The starting design is a nanobody that sits against a mostly helical face of a pectinesterase inhibitor domain-containing protein from Cucumis. Every structure and outcome here is computed, and no binding has been measured.

Target: MISSNLNFGVFLFGFLLSNNVIPLNADTILSNIDTLASNICPQTSNPSFCASILENANNIDLKALIAYSLKLAHTNAGKSMTLAKALAVLTTNTLLKKQYLFCFENYDEAMCDIEKAKNDLVFGDYSGVNLAISDAMMIADDCHDSFKQPLKDMSLLPNNTKMLKDIYSIILVISSILPKNI

Starting nanobody: QVQLQESGGGLVQAGDSLRLSCAASGRTFDIVLIGWFRQAPGKEREFVAGIFMSSGSTHYADFVKGRFTISRDNVKNTVYLQMNSLKPEDTAVYYCAAVARGASSSPDNLLDYWGQGTQVTVSS

This is the structural model for those sequences.
């Protein structure tokens, strides 16, 4: 028989994350994917995307979900970096070329932030994960903002950037609800 | 690791055509873009044409003016540059180069792999 016990005998009381209430521990009692999605995904930038990521991960361990999301972010940022580089090679418009080079450098820097977050996760430093991914999010915003005016990017780079930011949002939410080191 | 080898250069007369080939080997699935570049003596290397390996989307420098056509054969991992109506000013060493996933990052070096080059000489 599959053990489906919910560990009621070891549960800590304290299911709310708010000022002046009992903080939830790192092992927030989440009994299935639906409960996890209802607690996390509404706080993310794209709740339906978040739900699909949790379903694909098929794992209620919050640390494992961060690891899965960091792998996806690493892949997406690397693809975005390579695309920006290719676009910079191809474009003859001087201003657009400079914007693609700016984004290439930003994604290279974001790769460093993602690697730092992966290392922080190994040591259980969830505040470090949050800080590194917050920096990566700002870098994605800088690249995105460079195309608003006067030049419009006709490539797929904005779509890749949007997906990357949605992945970061999942990591930020999960890392913020895990216990802080000291 | 990617290796690129050009072929098809030579000496031709103005008005003639040549077809250059760029054969890729190694981790060819990592290649995103192959481009042709040329360098005349005493001049900087300049972009000629490029093709995205997945979509087949093509891009050309303005001076090409429809005289050159870039194409690909993904089965052979080869990119071609068909050069028509050649002029003496097209005389240069032609290089193919690639942008690839997972290659080292450098803002000063956008092309990750280069071929050895093939000489094209167009006499008047």
């Amino acid at each position: 028989m599959i053990s489906s016990n919910l560990n009621f005998g070891v549960f800590l009381f304290g299911f709310l994350l708010s000022n002046n209430v009992i903080p939830l521990n790192a092992d927030t009692i989440l009994s299935n994917i639906d409960t996890l999605a209802s607690n996390i995904c509404p706080q993310t930038s794209n709740p339906s995307f978040c739900a699909s990521i949790l379903e694909n991960a098929n794992n209620i361990d919050l640390k494992a979900l961060i690891a899965y999301s960091l792998k996806l972010a690493h892949t997406n940022a690397g693809k975005s970096m390579t695309l920006a580089k290719a676009l910079a090679v191809l474009t003859t418009n001087t201003l657009l070329k400079k914007q693609y080079l700016f984004c290439f450098e930003n994604y290279d820097e974001a790769m460093c932030d993602i690697e730092k977050a992966k290392n922080d996760l190994v040591f259980g430093d969830y505040s470090g994960v949050n800080l590194a991914i917050s920096d990566a999010m700002m870098i994605a915003d800088d690249c995105h903002d460079s195309f608003k005016q006067p030049l419009k990017d006709m490539s797929l780079l904005p779509n890749n950037t949007k997906m990357l930011k949605d992945i970061y949002s999942i990591i930020l939410v999960i890392s913020s609800i895990l216990p802080k080191n000291i | 690791q990617v290796q690129l080898q050009e072929s098809g250069g030579g000496l031709v007369q103005a008005g003639d055509s040549l077809r250059l080939s760029c054969a890729a080997s190694g981790r060819t699935f990592d290649i995103v873009l192959i481009g042709w570049f040329r360098q005349a003596p005493g001049k900087e290397r300049e972009f000629v044409a490029g093709i995205f390996m997945s979509s087949g989307s093509t891009h050309y420098a303005d001076f090409v003016k429809g005289r050159f056509t870039i194409s690909r054969d993904n089965v052979k991992n080869t990119v071609y540059l068909q050069m028509n109506s050649l002029k003496p000013e097209d005389t240069a060493v032609y290089y193919c180069a690639a942008v690839a996933r997972g290659a080292s990052s450098s803002p000063d070096n956008l092309l990750d792999y280069w071929g050895q080059g093939t000489q094209v000489t167009v006499s008047s």

Numbering runs sequentially along each chain. The binder's CDR1, CDR2 and framework F47 cover a hydrophobic patch formed by target L83, A86, V89 and L90. CDR3 lies across target K85 and reaches target L101, F104 and E105. Mutations always refer to the binder, and each trial is compared with the parent sequence, the best design so far.

Trial 1 is L33R+L110Q. In CDR1, L33 rests on target A86, V89 and L90, while L110 in CDR3 meets target K85, A88, V89 and L101. The predicted effect on binding is strongly negative. No reliable pose emerges, probably because polar groups are costly to bury against these greasy surfaces.

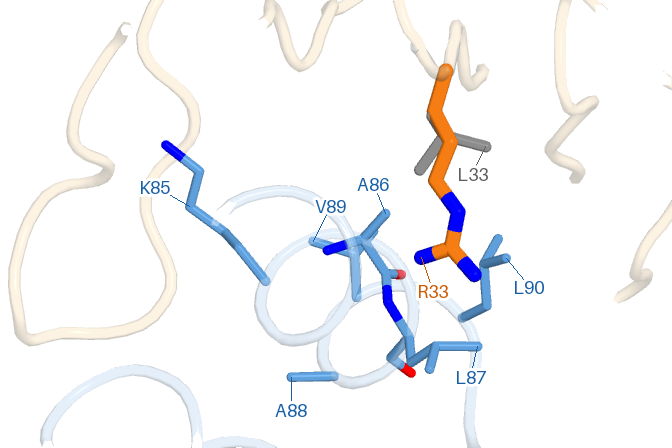
L33R near target A86, V89 and L90, overlaid on the parent's pose, with the old side chain gray, the new one orange and target residues blue. Throughout, dashed lines are the polar contacts of just the one model drawn; the description keeps to bonds found in a majority of the models.

Trial 2 is G50H+A100D+S106N+P107R. G50 in CDR2 grazes target L90. In CDR3, A100 and S106 brush target T82 and F104 respectively, and P107 lies against target F104 and E105. The set is predicted to strongly disfavor binding. The complex is too uncertain to single out a cause, though histidine may not fit where glycine sat.

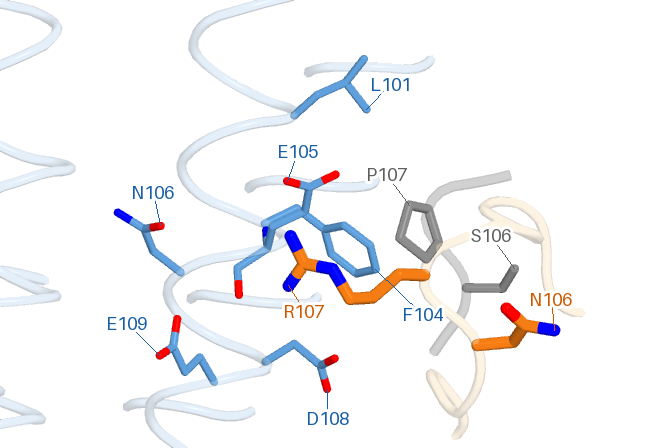
P107R and S106N near target F104 and E105, overlaid on the parent's pose.

Trial 3 is L33I+F52N. L33 contacts target A86, V89 and L90, and F52 in CDR2 covers target L83, A86 and L90. With these in place, the target is predicted to be engaged less well than by the parent sequence. I33 keeps leucine's partners, but N52 finds no lasting contact, so lost hydrophobic cover at 52 is the likelier cause.

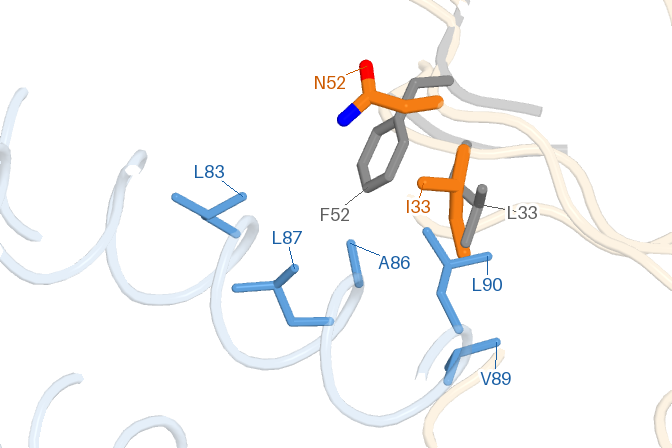
L33I and F52N beside target L83, A86, V89 and L90.

Trial 4 is P107R+L111V, both in CDR3. P107 sits on target F104 and E105, and L111 on target V89. The pair is predicted to make a better binder, and it becomes the parent sequence. R107 lies along target L101 and forms a salt bridge with target E105. V111 still touches target V89, which binder F37 and V99 now reach too. Either the charge pair or the repacking could help, and P107R alone probably does not explain trial 2.

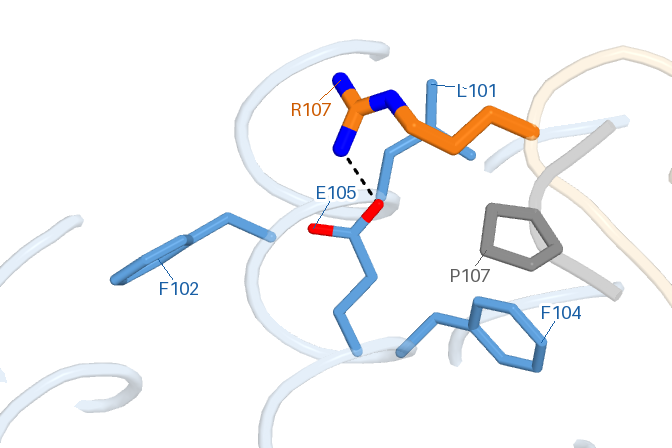
P107R beside target L101, F104 and E105.

Trial 5 is G50S+L110G. G50 skims target L90, and L110 nestles among target K85, A88, V89 and L101. The binder is expected to bind far less tightly. No convincing pose remains. Glycine plausibly leaves a hole where leucine sat and loosens the loop, although S50 may contribute.

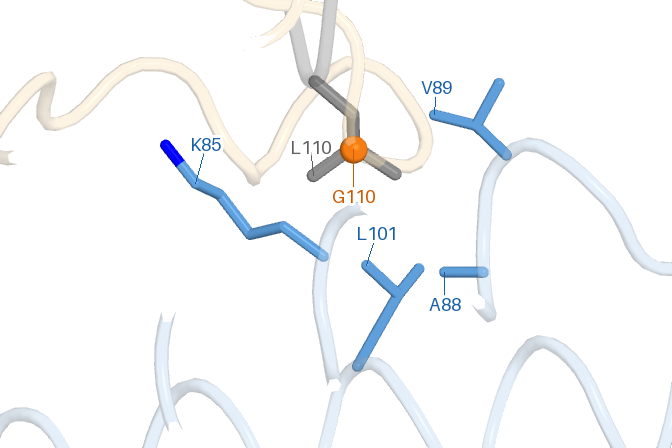
L110G with target K85, A88, V89 and L101.

Trial 6 is F52S+A100Y+A103S+D112E. F52 here covers target L83, A86, L87 and L90. In CDR3, A100 grazes target T82 and K85, A103 grazes the same lysine, and D112 forms a salt bridge with it. The computed effect on binding is strongly negative, with no dependable pose. Another small polar residue at 52 is one suspect, and crowding around target K85 is another.

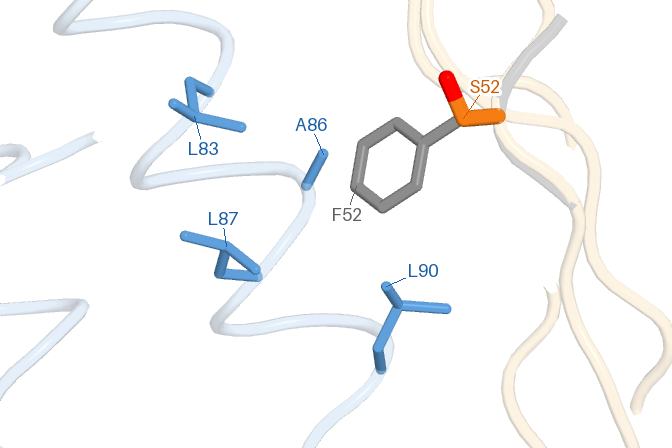
F52S near target L83, A86, L87 and L90, overlaid on the parent's pose.

Trial 7 is V99H+D112Y. V99 in CDR3 presses against target K85, A86 and V89, and D112 pairs with target K85. These mutations are predicted to disfavor binding heavily. The placement becomes uncertain. Tyrosine cannot supply the negative charge, and histidine may be too large and polar for valine's spot.

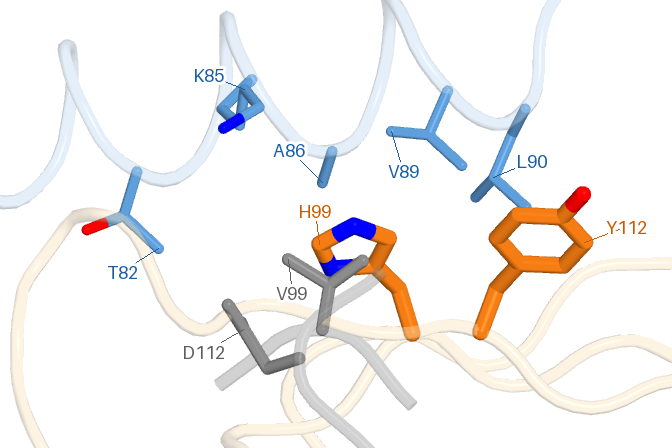
V99H and D112Y with target K85, A86 and V89.

Trial 8 is V99L+L110F. Both original residues touch target K85 and V89, with V99 also on target A86 and L110 on target A88 and L101. The target is predicted to be engaged far worse than by the parent sequence. There is no trustworthy pose even though both replacements are hydrophobic, which suggests that at least one site has little spare room.

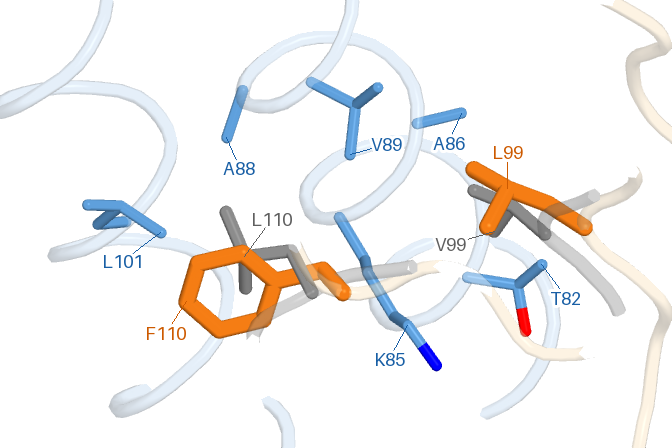
L110F and V99L around target K85, A86, A88, V89 and L101.

Trial 9 is R101L+S105R, both in CDR3. R101 only brushes target T82, while S105 lies against target K85 and hydrogen bonds to it. The prediction is a better binder, and both mutations are carried forward. Binder L101 settles on target K79 and T82. R105 lies against target M81, forms salt bridges with target D108 and E115, and hydrogen bonds to that aspartate's backbone. The backbone of binder S104 now hydrogen bonds to target K85. Arginine seems well matched to this acidic patch, while leucine adds packing and removes a positive charge near target lysines, so either may be responsible.

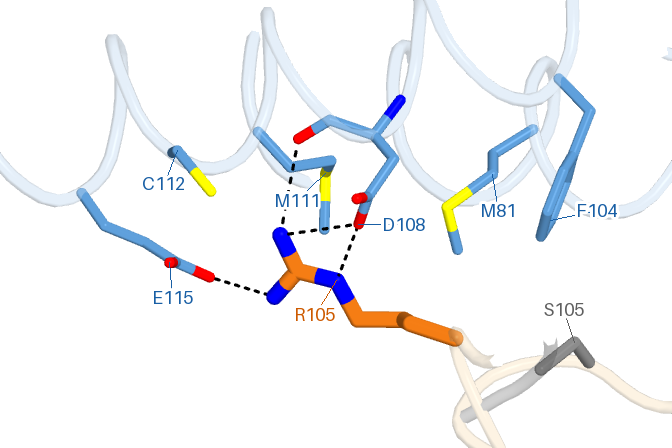
S105R near target M81, D108 and E115, with the old binder overlaid on the new pose.

Trial 10 is V32K+F52K+L101H+S106Y. V32 in CDR1 touches target T82, and F52 covers target L83, A86, L87 and L90. Binder L101 meets target K79 and T82, and S106 skims target F104. Binding is expected to be far weaker, and no credible pose is found. The new lysines may be unwelcome on a nonpolar patch flanked by the target's own lysines, but the mutations cannot be separated.

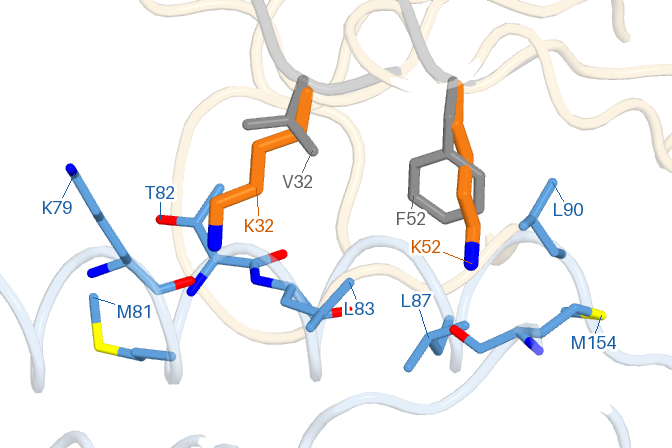
F52K and V32K near target T82, L83, L87 and L90, overlaid on the parent's pose.

Trial 11 is F29D+L33A+F52L+A103G. F29 in CDR1 and A103 have no persistent target contact. L33 rests on target A86, V89 and L90, and F52 on target L83, A86, L87 and L90. The predicted effect on binding is positive, making this the parent sequence. A33 retains target L90, L52 retains target L83 and L90, and binder F47 gains target T92. G103 grazes target K85, and D29 stays out of contact. Smaller nonpolar side chains may let the surfaces settle together, but the contacts do not clearly explain the gain.

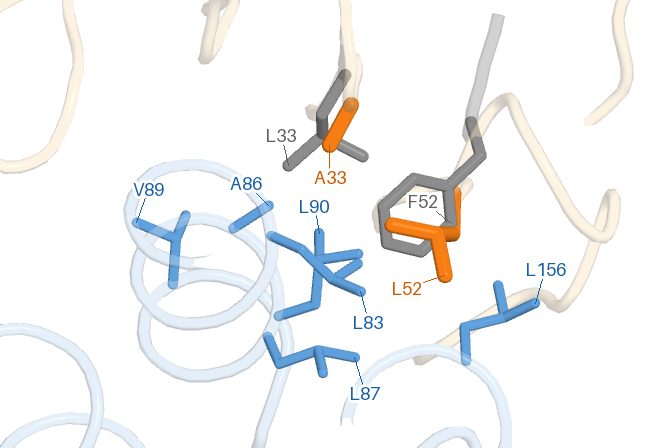
F52L and L33A beside target L83, A86, V89 and L90.

Trial 12 is L52R+V99A. L52 sits on target L83 and L90, and V99 on target K85, A86 and V89. The pair is predicted to strongly disfavor binding and yields no reliable pose. Arginine brings charge onto the target leucines, while alanine probably underfills valine's space.

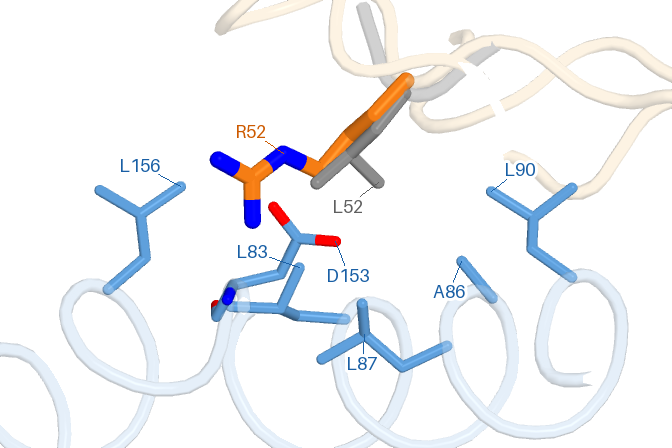
L52R near target L83, L87 and L90, overlaid on the parent's pose.

Trial 13 is V32P+L110M. V32 touches target T82, and L110 now meets target K85, V89 and L101. In the model, the target is engaged less well than by the parent sequence. Both new residues keep those partners, but binder L52 shifts from target L83 to L87, R107 loses target F104, and V111 loses target V89. Proline's backbone constraint or methionine's different shape may be disturbing the wider fit.

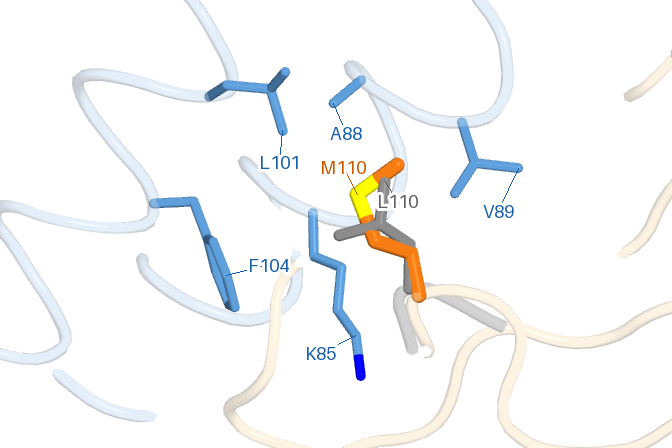
L110M among target K85, V89 and L101.

Trial 14 is S55G+S57G in CDR2. S55 grazes target D153, a loop residue, and S57 hydrogen bonds to it. Predicted binding is about unchanged, and the parent sequence stays. Neither glycine holds a contact, while binder A33 loses target L90 and L52 loses target L83. The hydrogen bond seems to be worth little, perhaps because water can replace it.

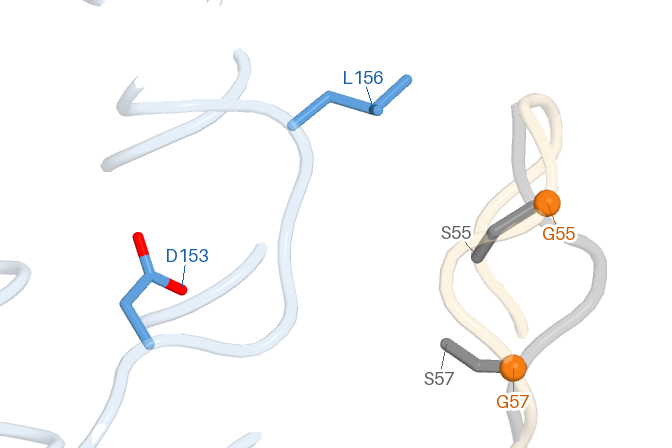
S57G and S55G near target D153 and L156.

Trial 15 is L101S+R105K. Binder L101 lies on target K79 and T82. R105 contacts target M81 and M111, bridges to target D108 and E115, and bonds to that aspartate's backbone. The binder is expected to bind less tightly. S101 only brushes target T82. K105 keeps target M81 and the D108 salt bridge but gives up the rest, and binder R107 loses target F104. Lysine probably cannot span the site as arginine's broad guanidinium group does, though the lost leucine packing may matter as much.

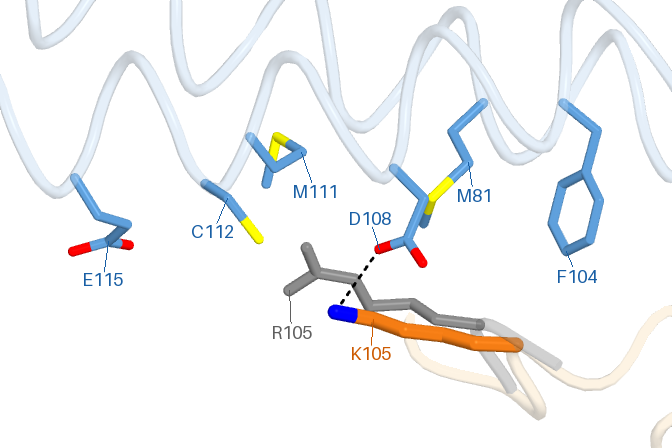
R105K with target M81, D108, M111 and E115.

The best design overall comes from trial 11 and carries F29D+L33A+F52L+R101L+A103G+S105R+P107R+L111V. It is predicted to bind far better than the start, with a confidently modelled interface.

Final nanobody: QVQLQESGGGLVQAGDSLRLSCAASGRTDDIVAIGWFRQAPGKEREFVAGILMSSGSTHYADFVKGRFTISRDNVKNTVYLQMNSLKPEDTAVYYCAAVALGGSRSRDNLVDYWGQGTQVTVSS

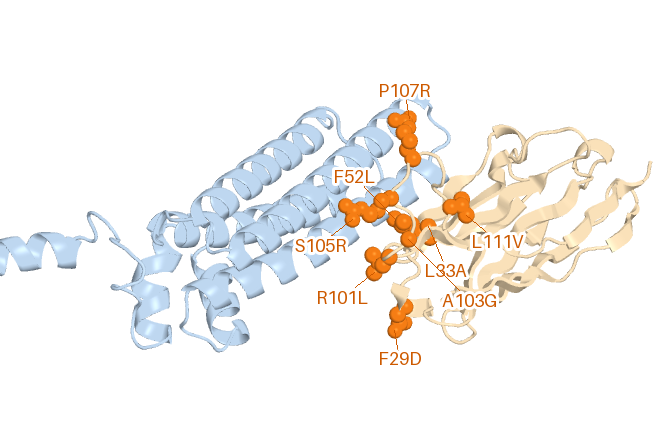
The final complex, with the target pale blue, the binder pale orange and side chains that differ from the start as orange spheres.

Since every trial combines mutations, the preferences at individual positions are inferences. The predictions favor a close-fitting nonpolar surface over target L83, A86, V89 and L90. Binder position 52 suits leucine or phenylalanine, and 33 can be as small as alanine. V99 and L110 are best kept, as every variant changing either fares worse, even with hydrophobic replacements. The same holds for G50, on thinner evidence.

Around that core, the predictions favor binder R105 facing target D108 and E115, R107 facing target E105, D112 paired with target K85, and leucine at 101 against target K79 and T82. The serine contacts with target D153 look dispensable. What to avoid is polar or charged side chains on the hydrophobic patch, especially at binder 52, and changes of size or shape at binder 99 and 110.